# A helical minibinder against bacterial NusG

Target, the transcription termination/antitermination protein NusG: MSKRWYVVHTYSGYENRVKSDLEHRIETMGMQDRIFDIEIPMERVTEIKEGGKRETKDSKIFPGYVLVRMEMDDDAWTCLRNTPGVTGFLGGNGKPAPLSRDEYNKMTRRPGKGDSPKRTSVDIQVGTSVRVTDGPLTDFDGKVSEVNTEAGKLKVTLMIFGRETPVELDFNQVAVIA

Starting binder, 73 residues: SDYFERRAERIYRRHVRYGGYSGPILEMKLTIAEMEEEVEESEDPEEDEEELEEFKDAATSFLVAQYLEARAQ

The site is built from target loops and strands with hydrophobic patches among charged residues. Binder helix 2 lies across the target's F62, L90, L99 and M107 and also reaches F140 and F161. Helix 3 runs past the target's P136, L137, I160 and F161, with salt bridges to R163 at one end and E168 at the other. Between helices 1 and 2, the binder's H15 hydrogen-bonds to the target's H9 and Y65.

Every structure here is computed, and every binding outcome is inferred from those models rather than measured. Each variant is built on and compared with the reference, the best design so far, which is initially the starting binder.

## Position 38 and the face of helix 3

E38G, in helix 2, is predicted to be tolerated, with no real change. Neither glutamate nor glycine holds a steady contact with the target, so there is little to lose. Farther off, the binder's Y67 trades target V167 for P136 and L169, and its R71 finds target D170, shifts hard to attribute to this swap. The reference stays.

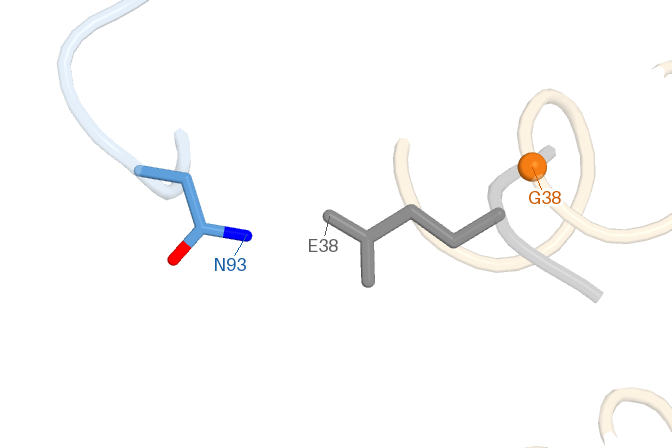
E38G near target N93, with the old side chain in gray, the new one in orange and target residues in blue. The close-ups each come from a single predicted structure, whose polar contacts are dashed; the discussion ignores those that don't recur across predictions.

With K56H, in helix 3, predicted affinity decreases sharply. The lysine lies against the target's F161 and R163, despite sharing the arginine's charge. Its long, flexible chain may cover the aromatic ring in a way that a shorter, stiffer histidine cannot. The variant has no reliable modelled placement, so this is inference from the old contacts, and the lysine stays.

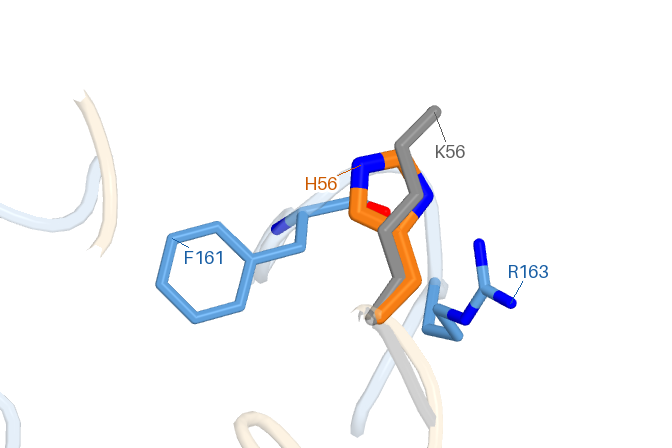
K56H laid onto the earlier design's pose, beside target F161 and R163.

Y12V in helix 1, together with Y67F in helix 3, leaves predicted affinity about the same. Binder Y12 only grazes target P136, and valine makes no lasting contact. At 67, losing the hydroxyl removes a hydrogen bond to the backbone of target E168, but the phenylalanine keeps L137 and V167 and adds P136 and L169. Extra nonpolar contact may offset the lost bond. Neither swap is kept.

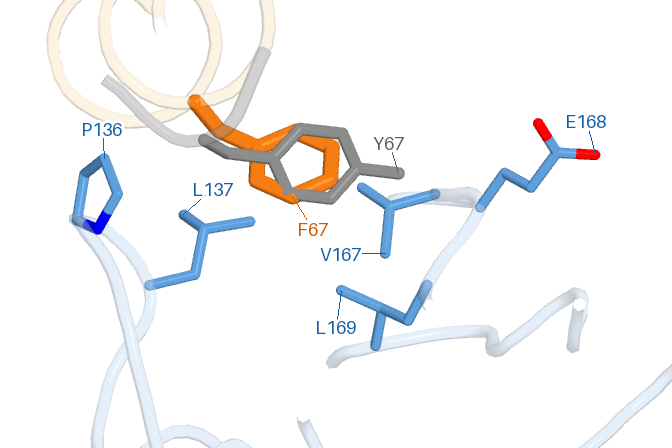
Y67F among target P136, L137, V167, E168 and L169.

The pair E53Y and R71Q, at opposite ends of helix 3, underperforms in silico. In the reference, binder E53 forms a salt bridge with target R163, while binder R71 pairs with target E168 and hydrogen-bonds to its backbone. Neutral replacements cannot keep those charge pairs, a plausible cause. The model cannot place this variant with confidence, and the cost cannot be divided between the swaps. Both are dropped.

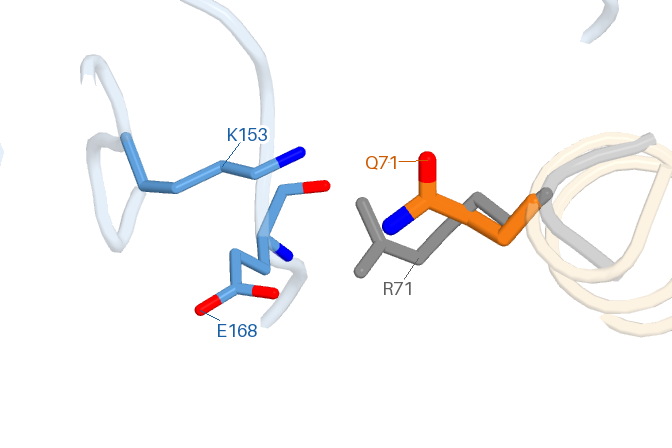
R71Q laid onto the earlier design's pose, near target K153 and E168.

E38L is predicted to be tolerated, with no clear gain. The leucine just brushes target N93, where the glutamate has no steady partner. Since glycine is also neutral here, this part of helix 2 seems to contribute little in the starting binder, which remains the reference.

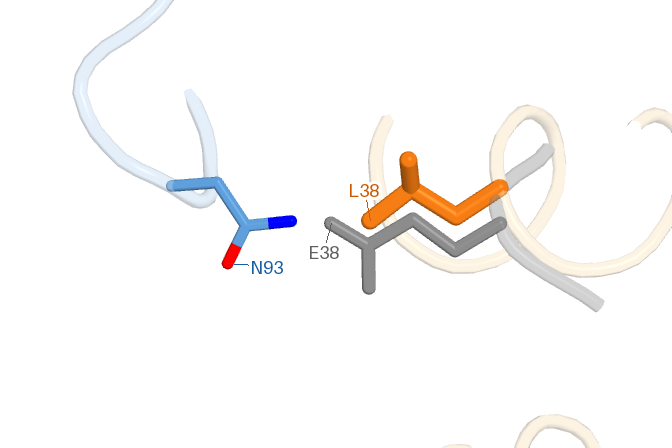
E38L next to target N93.

Combining L63E and R71Y in helix 3 is predicted to be severely damaging. Binder L63 nestles against the target's F140 and F161, where a carboxylate would probably shed water without finding a partner. The tyrosine, meanwhile, cannot reproduce the salt bridge from binder R71 to target E168. Either could matter, and no trustworthy pose emerges to show the new contacts. The variant is set aside.

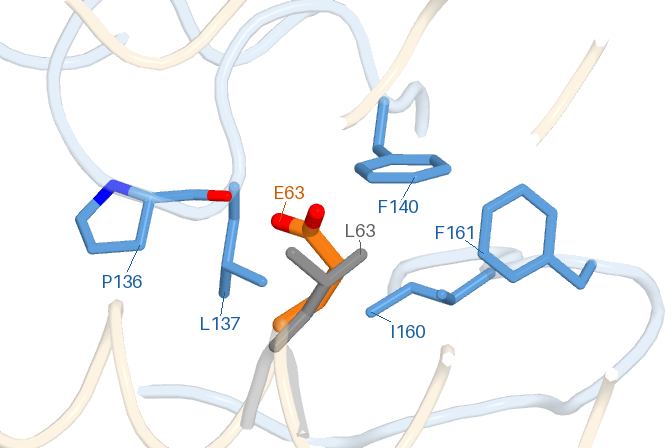
L63E laid onto the earlier design's pose, among target P136, L137, F140, I160 and F161.

Predicted affinity decreases with Y12F plus K56S, and the binder's placement is again uncertain. Binder Y12 has only a glancing contact with target P136, whereas serine at 56 is too short to cover target F161 and R163 as lysine does. That echoes K56H and makes position 56 the likelier cause, though the swaps are not separated. Neither carries forward.

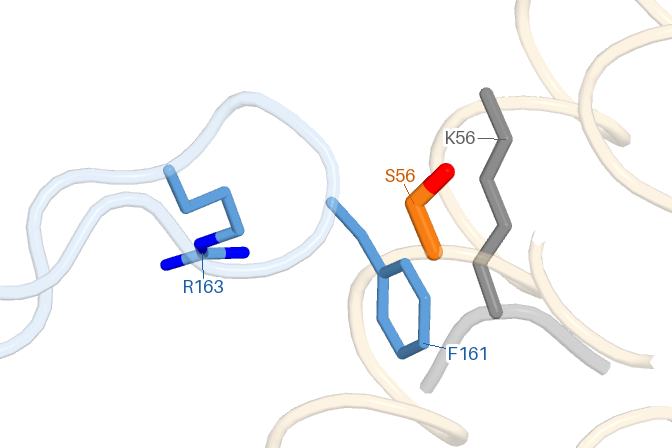
K56S beside target F161 and R163.

## Helix 2 and the far end of helix 3

A33R, in helix 2, outperforms the reference in silico. Alanine has no steady contact, but arginine reaches across to form a salt bridge with target E103 and a hydrogen bond to the backbone of P98. A long cationic side chain suits a spot offering both an acid and a backbone carbonyl, which probably explains the gain. Elsewhere, binder L26 loses target L90, and binder Y67 shifts from target V167 toward P136, E168 and L169. This variant becomes the reference.

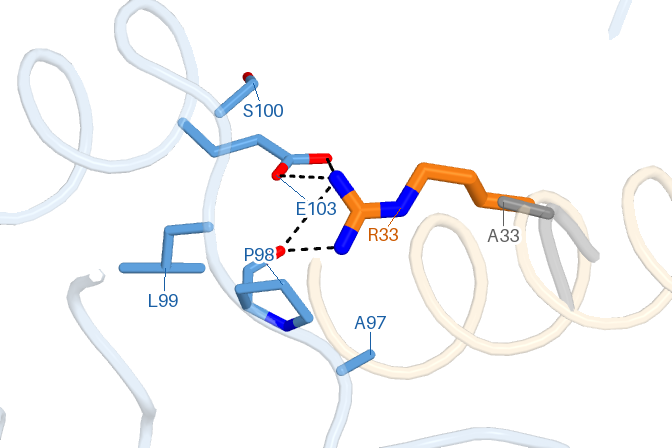
A33R with target A97, P98, L99, S100 and E103.

With G23M in helix 2 and Y67H in helix 3, predicted affinity increases greatly. Glycine scarcely reaches the target's F62 and Y65, while methionine settles against both and also meets L90 and M107. A flexible nonpolar chain is well suited to filling such a hollow, and it favors a helix more than glycine does.

Histidine at 67 keeps target L137, L169 and the hydrogen bond to the E168 backbone, but gives up P136, close packing with E168 and a bond to Q173. Binder R71 now bonds to target Q173, and binder L26 regains target L90. The methionine is the more obvious explanation, but neither swap is tested alone. Both enter the reference.

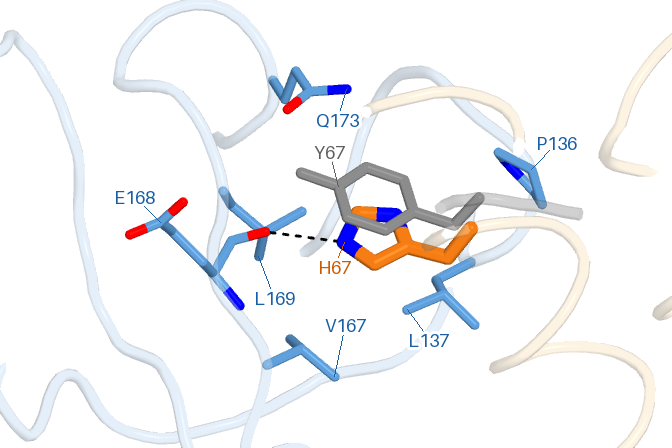
Y67H among target P136, L137, V167, E168, L169 and Q173.

R10I in helix 1, paired with I25L in helix 2, is predicted to be damaging. Position 10 has no steady target contact with either side chain. Binder I25 touches the target's L137, T138 and F140, and leucine, branching one carbon farther out, loses L137. A poorer fit may be responsible, though an effect of R10I on the binder itself is possible. A new hydrogen bond from binder E38 to target N93 does not rescue the variant, which is dropped.

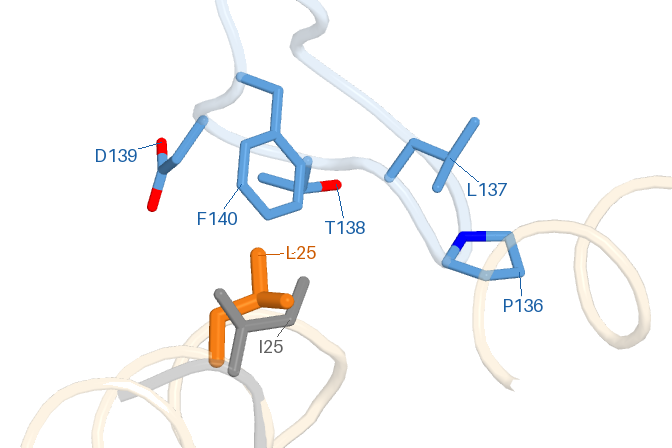
I25L beside target P136, L137, T138, D139 and F140.

I25L with A59E, the latter in helix 3, also underperforms in silico. Here the leucine retains only target F140, and binder S22 loses its hydrogen bond to target D139, although binder H67 gains target V167. Glutamate at 59 still touches target F161, but brings a charge beside that aromatic ring. The recurring decline casts suspicion on I25L without isolating it. The reference is unchanged.

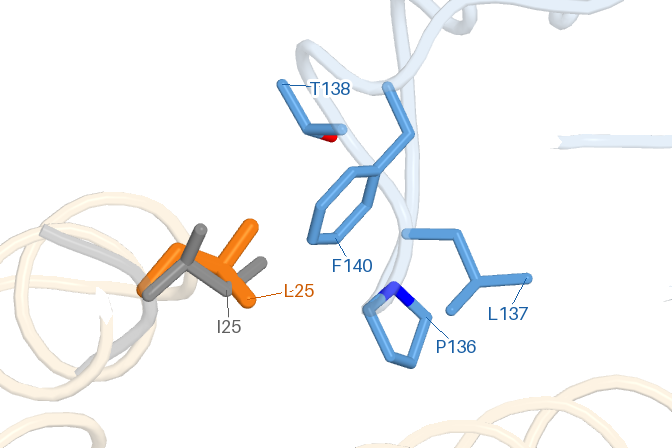
I25L near target P136, L137, T138 and F140.

For Y12H with R71T, predicted affinity decreases. Histidine at 12 loses only the faint touch on target P136. Binder R71 by now forms salt bridges with the target's E168 and D170 and hydrogen-bonds to Q173 and the E168 backbone, and the short threonine keeps none of this. Those losses probably outweigh any relief from having a positive charge near target K153. Both swaps are discarded.

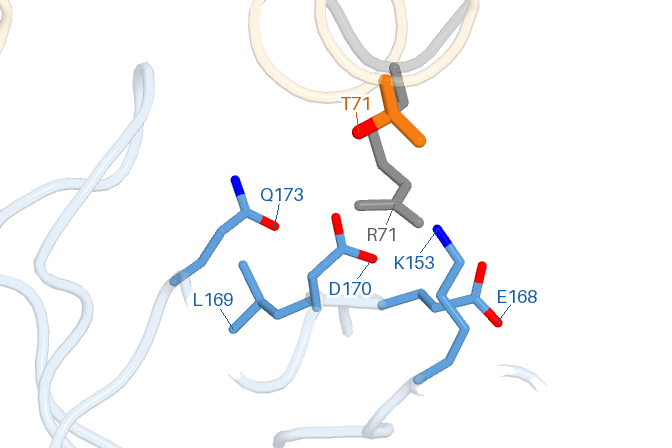
R71T near target K153, E168, L169, D170 and Q173.

## Along the target's loops

S22E and E27D, both in helix 2, are together predicted to be advantageous. Binder S22 hydrogen-bonds to target D139, whereas the glutamate lies against F62 and forms a salt bridge with R109. At 27, aspartate keeps the contact with target L90 and adds a hydrogen bond to the G91 backbone, perhaps because the shorter chain positions its carboxylate better.

Around them, binder K29 now pairs with target D139 and rests on F140, and binder E38 bonds to target N93. Binder I25 loses target L137 and T138, so those contacts are not essential in every setting, and binder E34 loses its bond to the target's G92 backbone. The gain belongs to the pair, and both join the reference.

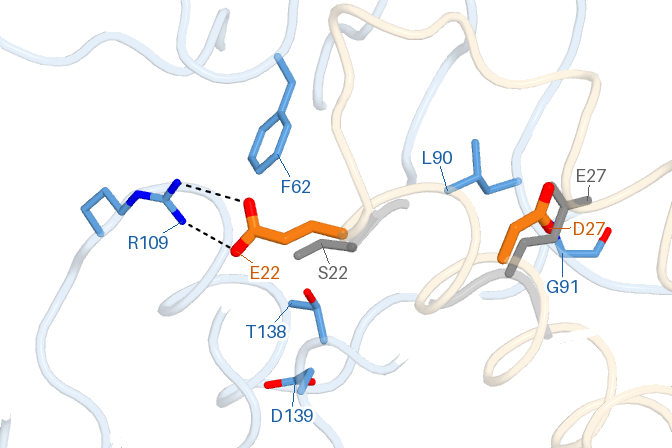
S22E and E27D with target F62, L90, G91, R109, T138 and D139.

Y21I in helix 2 with Q66M in helix 3 underperforms in silico. Isoleucine keeps the tyrosine's contacts with target G135 and P136 and adds T138, while methionine touches P136 as glutamine does. These local contacts do not explain the decline. The variant does lose the salt bridge from binder E22 to target R109 and the bonds from binder R7 and E38 to target N93, which may reflect a shift in seating. It is not kept.

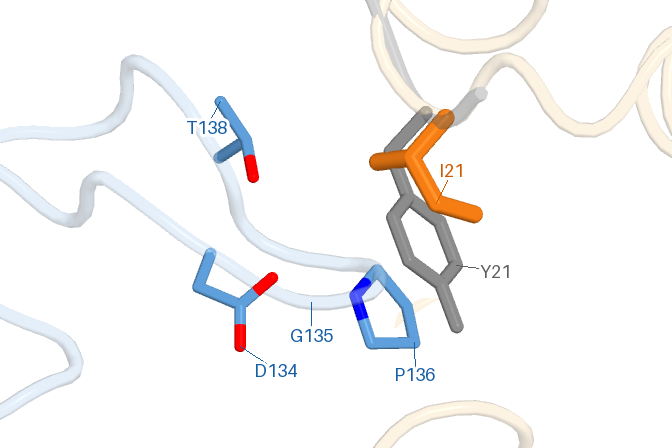
Y21I beside target D134, G135, P136 and T138.

Predicted affinity decreases with L30F, in helix 2. Leucine touches the target's L90 and A97, and phenylalanine adds G91 and L99. However, binder L26 loses target L99 and M107, and binder H15 loses target L90. The larger ring seems to gain its contacts at its neighbors' expense, so leucine stays.

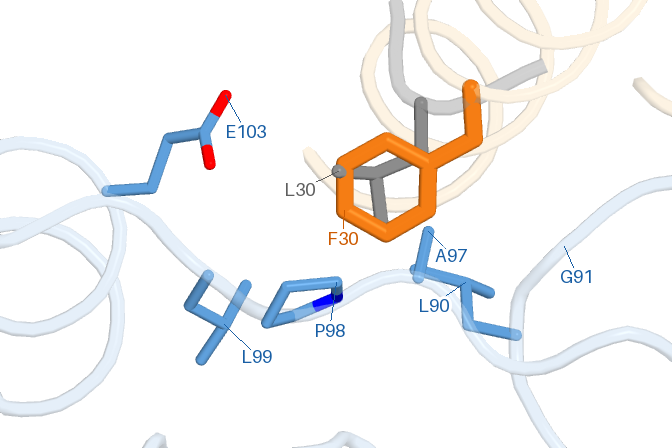
L30F among target L90, G91, A97, P98, L99 and E103.

R33Y together with H67I is predicted to be strongly damaging. Tyrosine at 33 only skims target E103, losing the salt bridge and the bond to the P98 backbone. Isoleucine at 67 touches target P136 and L137 but loses L169 and the bond to the E168 backbone. Binder R71 also lets go of target D170 and Q173, and binder K29 comes near the like charge of target K106. Polar links thus disappear on both helices, and neither swap can be blamed alone. The reference stands.

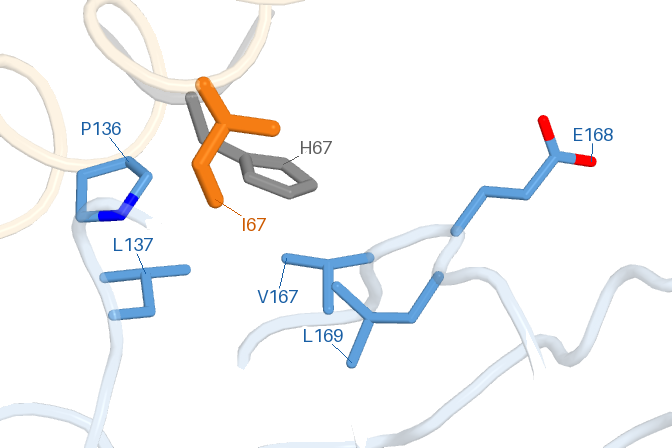
H67I among target P136, L137, V167, E168 and L169.

## The whole interface

The best design carries S22E, G23M, E27D, A33R and Y67H. It far outperforms the starting binder in silico, and its interface is modelled with confidence.

Final sequence: SDYFERRAERIYRRHVRYGGYEMPILDMKLTIREMEEEVEESEDPEEDEEELEEFKDAATSFLVAQHLEARAQ

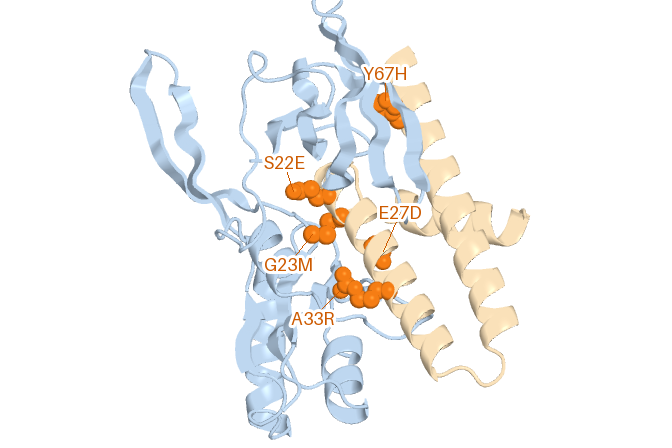
The final complex, with the target in pale blue, the binder in pale orange and side chains that differ from the start as orange spheres.

The predictions favor a closely fitted nonpolar center. That means methionine at binder position 23 against target F62, Y65 and M107, leucines at 26 and 30 over target L90, isoleucine at 25 against target F140, and leucine at 63 against target F140 and F161. The long lysine at 56 appears to suit target F161 and R163.

Around this center, they favor complementary polar groups: binder R33 for target E103 and the P98 backbone, binder R71 for target E168 and D170, and acids at 22, 27 and 53 for target R109, the G91 backbone and R163, respectively. Position 67 accommodates a ring against target L137 and L169, with histidine also bonding to the E168 backbone. Position 38 is permissive in the starting binder.

The models argue against extra bulk at 30, shorter side chains at 56, acids at 59 or 63, leucine at 25, and giving up either arginine at 33 or 71. Only A33R, K56H and L30F show a clear effect as single swaps, so the other preferences are more tentative.